Mutations in an antibody Fv against an archaeal KEOPS complex subunit

Sequence of the target, an archaeal KEOPS complex subunit or one domain of it: MGEQEYEVEITHEGEEEVLRKFLAAMPNFGDNGSKIVAEISNNILRIKITAGDIKTIRSLGDKVMVAMAEIEDSL

Starting Fv, numbered sequentially along each chain: VH: EVQLVESGGGVVQPGGSLRLSCAASGFLFWLSSMHWVRQAPGKGLEWVSVIRAAGGKTYYADSVKGRFSISRDDSKNSLYLQMNSLRTEDTALYYCAKMQRIVFKTGGKIVYSEGVWGQGTTVTVSS VL: QSVLTQPPSASGTPGQRVTISCSGSSSNIGRRVVNWYQQLPGTAPKLLIYSNNNRPSGVPDRFSGSKSGTSASLAISGLQSEDEADYYCAASLRRYVLVFGGGTKLTVL

Predicted structure:
């Protein structure tokens, strides 16, 4: 049975100072064949989520979006 | 084959109400912020509203704030726009749009990345 | 009346280069990305340029975007008859709140 790799990349534009708040709030996941990687370049925050199944993509995606919303609501 | 299909447009009198629907398919709807954009006959594009993915927080153009309400049902891949206290200036073709670029890949192959717009549903407000 | 100002019309002949401007302010274009949309007659808008100067897959390289200060520009080189359309710039006014320019009707003579 072959394994499927799923990947989602989300971008968010903003001032670097604000983007660093979003970056600091990103969930720290990096095991069991799944991970969240985030970086800031040119006033764009790029968040990449990889996982071996779509259920994990949904779970990690929800955590990322909740974290983004919490930071946005505190600004 | 990302698709957005709007429905619910029609003719109403000023002060009336309409509810627009948008059926989505072919992308991870629950991850996407979703927009309504309108275009009056012979005029340009006007952004109306957005509902963000997580938490469902909503934002509106000043011209519709307090009268329109955007909502979503992620279990049905559907977006809605409740329009109350309609005015003649609300007459337009209403588009549902996925405007955020989200890149989704399976097995290294891009499934979708760019935003997409529906074909629109017409709202006419006249006496 | 949009806070993003575009010329209402532009024209050119096949093979020429045409530019369409989009003027804003420090609070929008000056600090936020600009997207461009093409709307062919009778169709929904289509994304043409994203994040100031990137082309989506399927958009010919004769379309290019740029941003300087509080203004953005769409350039179309090697103009073709199928480029006759309405063109809109778009940017955020503030987080999640968007605005379109007034639009430019491009005529290919």
């Amino acid at each position: 049975m072959g394994e499927q790799e799923y990947e989602v990349e989300i971008t968010h534009e903003g001032e670097e100072e604000v983007l660093r708040k979003f970056l600091a709030a990103m969930p720290n996941f990096g095991d069991n064949g799944s991970k969240i990687v985030a970086e800031i370049s040119n006033n764009i925050l790029r968040i990449k989520i990889t996982a071996g199944d779509i259920k994990t993509i949904r779970s990690l995606g929800d955590k990322v979006m909740v974290a983004m919303a919490e930071i946005e609501d505190s600004l | 084959e990302v698709q957005l299909v709007e429905s619910g447009g029609g003719v109403v009198q000023p002060g009336g109400s309409l509810r627009l629907s948008c059926a989505a398919s072919g992308f991870l709807f629950w991850l996407s912020s979703m927009h309504w954009v309108r275009q009056a006959p012979g005029k340009g594009l006007e952004w109306v509203s957005v509902i963000r993915a997580a938490g469902g927080k909503t934002y509106y153009a000043d011209s519709v704030k307090g009268r329109f309400s955007i909502s979503r049902d992620d279990s049905k891949n559907s977006l809605y726009l409740q329009m109350n206290s309609l005015r003649t200036e609300d007459t337009a073709l209403y588009y549902c749009a996925k405007m955020q670029r989200i890149v989704f890949k399976t097995g290294g192959k891009i499934v979708y990345s760019e935003g997409v717009w529906g074909q629109g549903t017409t709202v006419t407000v006249s006496s | 009346q949009s806070v993003l100002t575009q010329p209402p019309s532009a024209s050119g002949t096949p093979g020429q280069r045409v530019t369409i401007s989009c003027s804003g302010s420090s609070s929008n274009i000056g600090r936020r990305v600009v997207n461009w949309y093409q709307q062919l007659p009778g169709t929904a808008p289509k994304l043409l340029i994203y994040s100031n100067n990137n082309r989506p897959s399927g958009v010919p390289d004769r379309f290019s975007g740029s941003k300087s200060g509080t203004s953005a520009s769409l350039a179309i080189s090697g103009l073709q008859s199928e480029d006759e359309a309405d063109y809109y710039c778009a940017a955020s006014l503030r987080r999640y709140v968007l605005v379109f320019g007034g639009g430019t009707k491009l005529t290919v003579l």

All structures were computed, and every effect on binding is a prediction drawn from them, not a measurement.

1. VH R101F replaced a CDR-H3 arginine that only grazed target Glu9 and Thr11. Set against the starting design, the mutant was predicted to be a weaker binder and was dropped. Phe101 kept just the faint contact with Thr11. A positive charge may have suited this acidic strand better than a ring, even without a salt bridge.

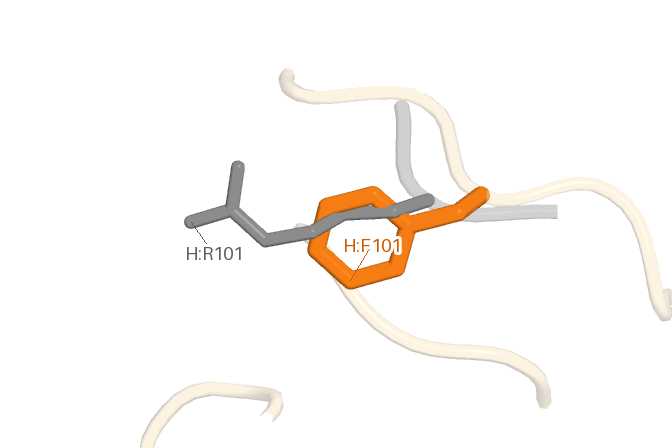
VH R101F, with no target residue near enough to draw; close-ups show the old side chain in gray, the new one in orange and target residues in blue. The close-ups each come from a single predicted structure, whose polar contacts are dashed; the text follows the consensus of the predictions, so the two can differ.

2. VH R52W changed a CDR-H2 arginine that lay against Ala69 and formed salt bridges with Glu72 and Asp73 on a target helix. The mutation was predicted to benefit binding, and the mutant became the working design. Trp52 packed against Ala69 and Glu72, and VH Ala53 reached target Met65, while contacts from VH Trp30 to target Gly61 and VL Tyr96 to Glu72 disappeared. Covering the helix with a broad ring was probably worth more than the salt bridges.

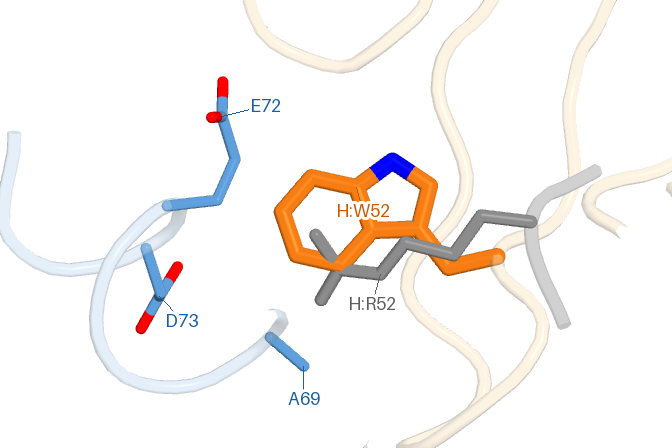
VH R52W beside target Ala69, Glu72 and Asp73.

3. VH K105R altered a CDR-H3 lysine that held target Glu7 through a backbone hydrogen bond, packing and a salt bridge. Modelled binding stayed about the same, so lysine was retained. Arg105 reproduced all three interactions, as might be expected of another long, positive side chain, though VH Ala53 lost touch with target Met65.

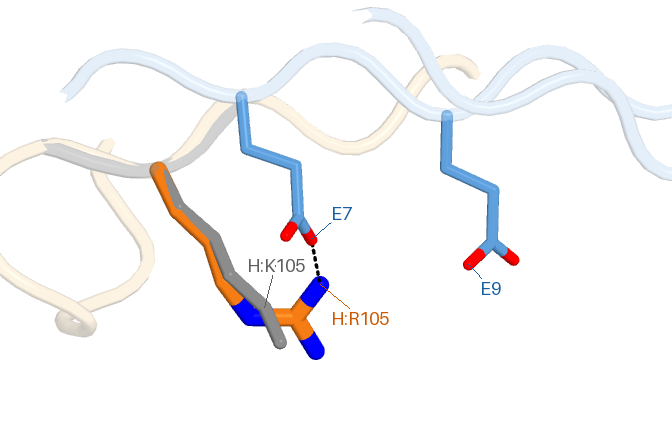
VH K105R with target Glu7 and Glu9.

4. VH F104L removed a ring that rested on target strand residues Tyr6 and Val8 and helix residue Ile54. The prediction was a loss in affinity, and Phe104 stayed. Leucine merely brushed those residues and Glu7, and VH Leu31 shifted from target Val8 to Ile10. The smaller side chain seemed unable to fill the hydrophobic space between strand and helix.

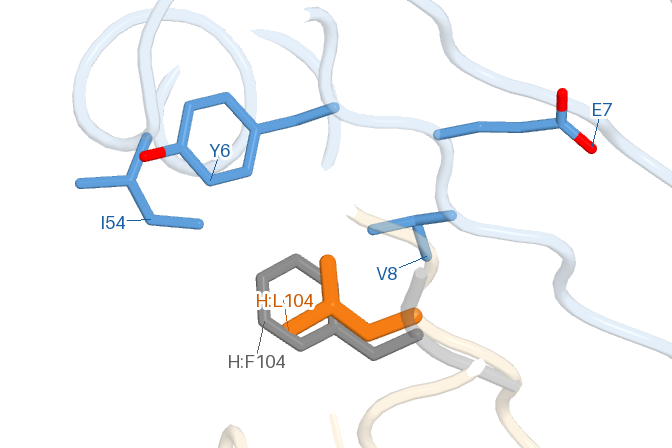
VH F104L among target Tyr6, Glu7, Val8 and Ile54.

5. VH K57R and VH T106V came together. Lys57, in CDR-H2, had packed and formed a salt bridge with target Asp73, while Thr106, in CDR-H3, had leaned on target Tyr6. The pair appeared beneficial in the model, and both joined the working design. Arg57 kept the salt bridge and packed against Ala69, Val106 stayed on Tyr6, and VH Leu31 gained target Ile10. Arginine's reach or valine's greater hydrophobicity could have helped, but neither was tested alone.

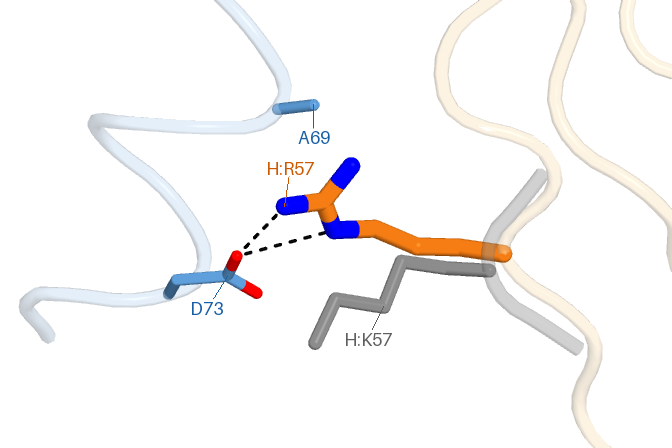
VH K57R with target Ala69 and Asp73.

6. VH L31M was paired with VH F104L. Leu31, in CDR-H1, had touched target Val8, Ile10, Gly61 and Met65, and Phe104 had covered Tyr6, Val8 and Ile54. The mutant was computed to bind more weakly than the working design and was set aside. Met31 kept all but Gly61, Leu104 only skimmed Glu7 and Val8, and VH Gln100 lost its hydrogen bond to the target Thr11 backbone. F104L had already been unfavorable alone, so methionine's effect remained unclear.

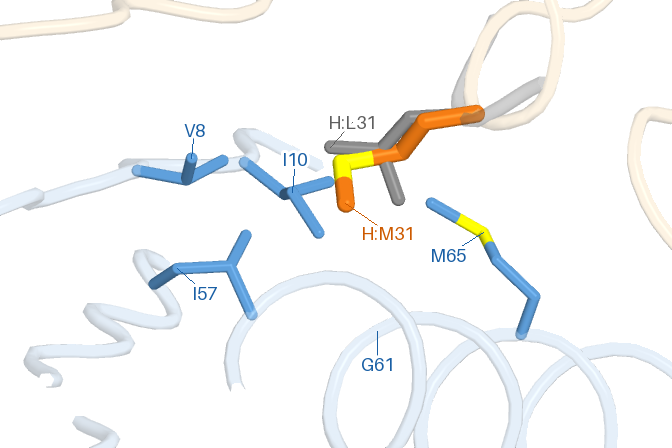
VH L31M among target Val8, Ile10, Ile57, Gly61 and Met65.

7. VH V103I enlarged a residue whose backbone hydrogen-bonded to that of target Glu9. The mutation was predicted to be neutral and was not kept. Ile103 preserved the bond and added packing against Glu9. This position probably contributed mainly through its backbone.

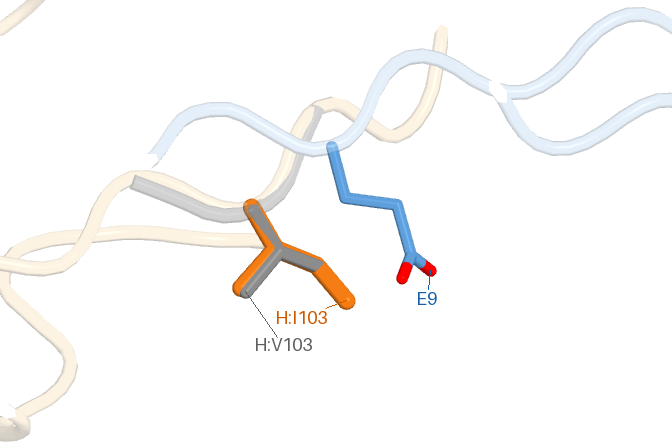
VH V103I next to target Glu9.

8. VL Y96M replaced a CDR-L3 tyrosine that both packed against and hydrogen-bonded to target His12. Modelled binding strengthened, and this mutant became the working design. Met96 kept the packing without the hydrogen bond. Elsewhere, VH Leu28 met target Ile54, VH Arg101 paired backbones with target Thr11, and VL Arg31 made a backbone hydrogen bond with target Asn43, while VH Leu31 and Ala54 left target Met65. Flexible methionine may have let the surrounding loops settle more favorably.

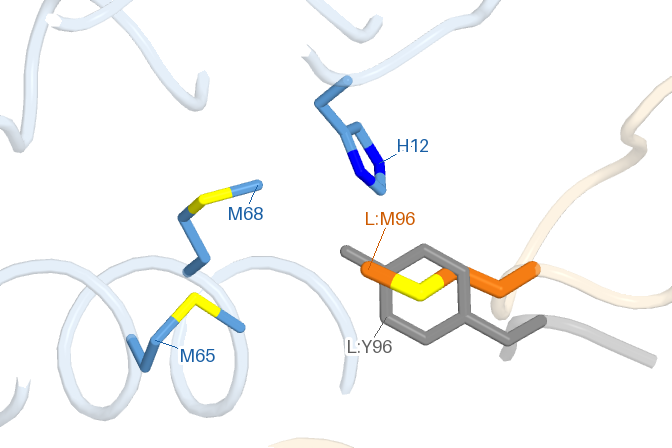
VL Y96M with target His12, Met65 and Met68.

9. VL S92N changed a CDR-L3 serine that had only slight contact with target Glu13. Predicted affinity fell, and serine was retained. Asn92 formed a hydrogen bond with Glu13, but VH Arg101 lost its backbone pairing with target Thr11, and VL Arg31 and Val33 lost their contacts with target Asn43. Accommodating the larger side chain apparently cost more than the new bond returned.

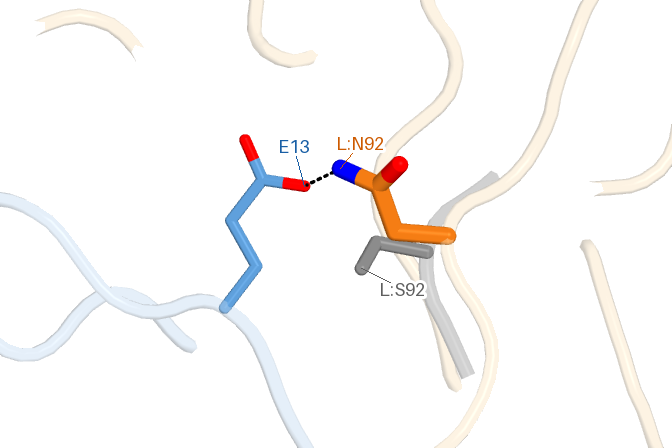
VL S92N beside target Glu13.

10. VL R95N shortened a CDR-L3 residue that packed against target Glu72 and formed a salt bridge with it. The mutation appeared highly detrimental in the model and was discarded. Asn95 made only a backbone hydrogen bond with Glu72. VL Arg94 gained a bond to the target Leu75 backbone, but the VH Arg101 pairing with Thr11, the VL Arg32 salt bridge to target Glu15 and the VL Val33 contact with Asn43 were lost. Asparagine may have been too short to lie along Glu72 and steady the interface.

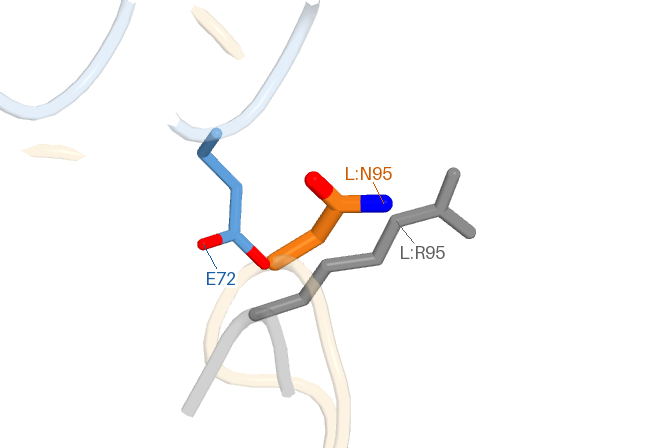
VL R95N with target Glu72.

11. VH L28N and VH A53W changed a CDR-H1 leucine resting on target Ile54 and a CDR-H2 alanine resting on target Met65. The mutant was predicted to be a far weaker binder, and neither mutation was kept. Asn28 had no stable contact, while Trp53 packed against Gly61 and Met65 and made a backbone hydrogen bond with Arg58. The Fv shifted on the target: VH Trp30 took over Ile54, VH Leu31 left Ile10 and Gly61, and VH Trp52 traded Met68 for Met65. Lost hydrophobic contact, added bulk or both could have displaced it.

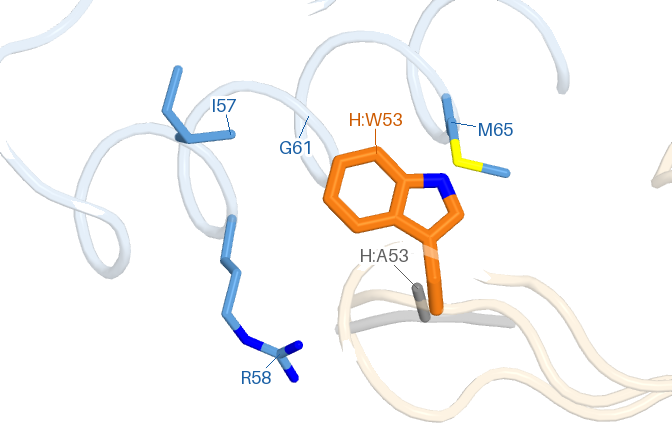
VH A53W with target Ile57, Arg58, Gly61 and Met65, the old binder laid onto the new pose.

12. VH K105N and VL R95Q removed the charges from residues that packed and formed salt bridges with target Glu7 and Glu72, respectively. Together they were predicted to be neutral, and the working design stood. Asn105 kept only the backbone bond to Glu7, and Gln95 still packed against Glu72. Unless the mutations offset each other, neither salt bridge was essential. Glutamine's extra length may explain why it was tolerated at VL 95 where asparagine was not.

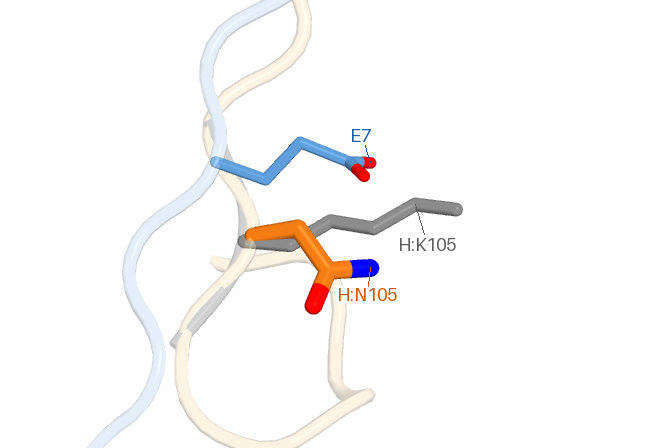
VH K105N next to target Glu7.

13. VH L28N was combined with VH I102F. Leu28 had packed against target Ile54, whereas Ile102, in CDR-H3, had only grazed target Glu9 and Ile10. Modelled binding weakened sharply, and the pair was dropped. Asn28 again lacked a stable contact, and Phe102 only brushed Glu9. The Fv shifted, gaining salt bridges from VH Asp74 to target Arg58 and VL Arg32 to Glu72 but losing the same VH Leu31 and Trp52 contacts as mutant 11. That resemblance pointed toward L28N, although it was never tested alone.

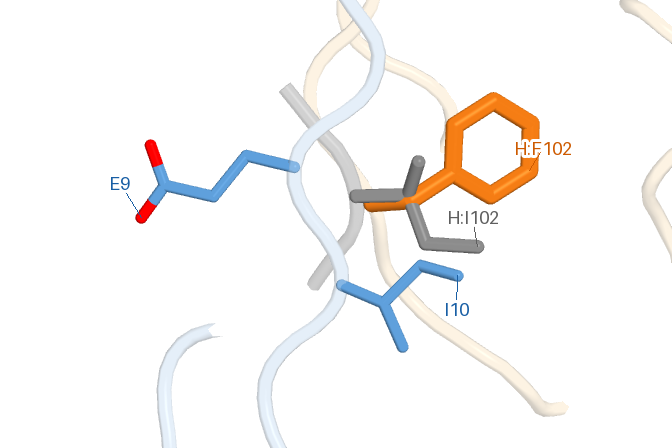
VH I102F with target Glu9 and Ile10.

14. VH R57S and VL R95I replaced two arginines. Arg57 had packed against target Ala69 and bridged to Asp73, and Arg95 had packed against and bridged to Glu72. The prediction was a large loss in affinity, so both arginines stayed. Ser57 made no lasting contact, while Ile95 packed against target His12, Phe22 and Glu72. VH Trp52 gained target Met65, but VH Leu28, VH Gln100 and VL Arg31 lost their holds on Ile54, Thr11 and Asn43, respectively. Either the missing Asp73 salt bridge or a branched hydrophobic residue at VL 95 could have been responsible.

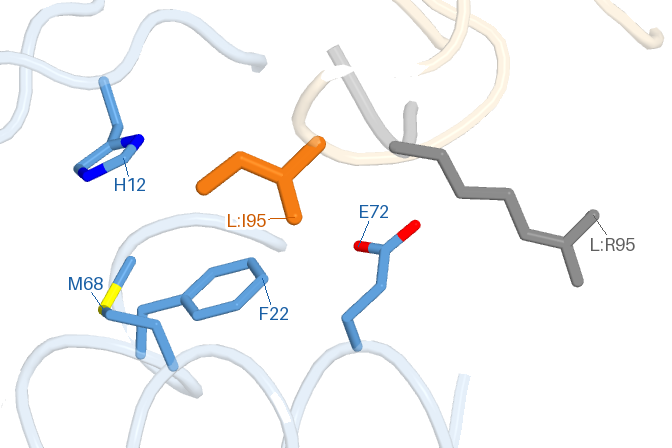
VL R95I among target His12, Phe22, Met68 and Glu72.

15. VH R101Y replaced an arginine that now hydrogen-bonded with target Thr11, including a backbone-to-backbone bond. The mutation appeared detrimental to computed binding and was not kept. Tyr101 retained a bond with Thr11 but not the backbone pairing. VH Leu28 left target Ile54, and VL Ser92 gained target Glu13. As with phenylalanine, a ring seemed a poor substitute for a flexible, positive side chain beside this acidic strand.

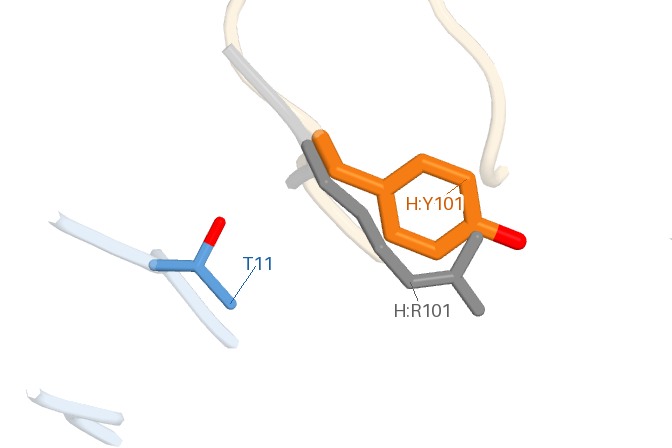
VH R101Y beside target Thr11.

16. VL N35T changed a CDR-L1 asparagine that hydrogen-bonded to target Glu13. The mutant was predicted to bind about as well as the working design, which was left unchanged. Thr35 had little contact with Glu13, and VL Arg94 lost target Val18, but VH Ile102 packed against target Ile10 and VL Ser92 against Glu13. The hydrogen bond was probably either minor or compensated by this packing.

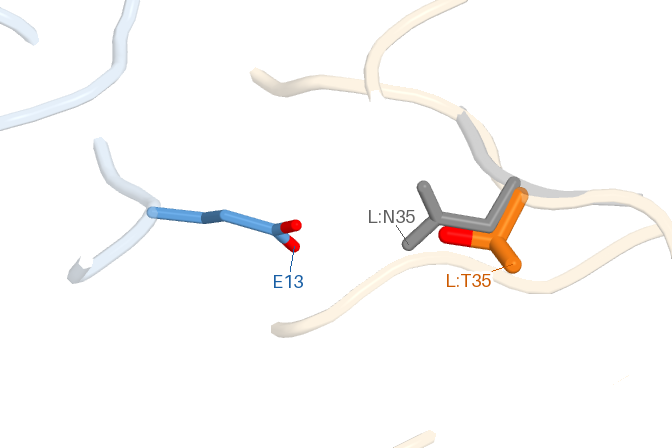
VL N35T with target Glu13.

Mutant 8 was the best design overall, carrying VH R52W, K57R and T106V and VL Y96M. Its interface was modelled with confidence, and it was predicted to bind far better than the starting Fv.

Final sequence: VH: EVQLVESGGGVVQPGGSLRLSCAASGFLFWLSSMHWVRQAPGKGLEWVSVIWAAGGRTYYADSVKGRFSISRDDSKNSLYLQMNSLRTEDTALYYCAKMQRIVFKVGGKIVYSEGVWGQGTTVTVSS VL: QSVLTQPPSASGTPGQRVTISCSGSSSNIGRRVVNWYQQLPGTAPKLLIYSNNNRPSGVPDRFSGSKSGTSASLAISGLQSEDEADYYCAASLRRMVLVFGGGTKLTVL

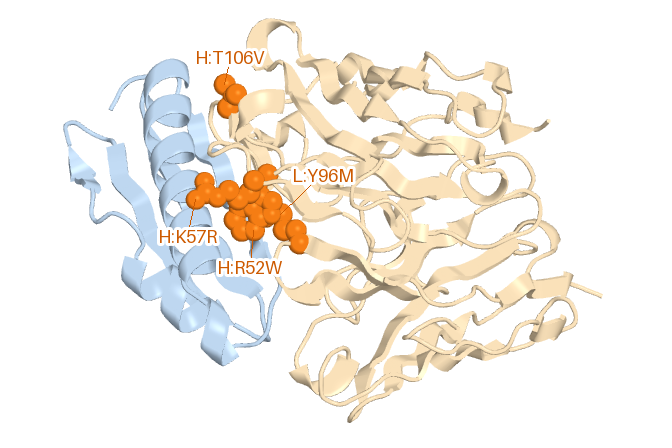
The final complex, with the target in pale blue, the Fv in pale orange and side chains that differ from the start as orange spheres.

The predictions favored a binder that paired with the target's strand and covered the neighboring helices. CDR-H3 supplied backbone bonds from VH 101, 103, 105 and 107 to target Thr11, Glu9, Glu7 and Glu5. Side chains at VH 103 and 105 tolerated the changes tried, but VH 101 preferred arginine to either aromatic residue. The hydrophobic surface around target Tyr6, Val8, Ile10 and Ile54 favored phenylalanine over leucine at VH 104, with leucines retained at VH 28 and 31.

Around target Met68 to Asp73, the models favored tryptophan at VH 52 and a long polar residue, arginine or probably glutamine, at VL 95. Target His12 suited methionine at VL 96 better than tyrosine. Arginine at VH 57 and valine at VH 106 were supported only as a pair. VL Arg31, Arg32 and Arg94 formed salt bridges with target Glu15 or Glu72 but were never varied.

The predictions argued against asparagine at VL 92 or 95 and against the pairs that included VH L28N or R57S. New hydrogen bonds or salt bridges did not bring a predicted gain when they came with lost packing or lost pairing along the strand.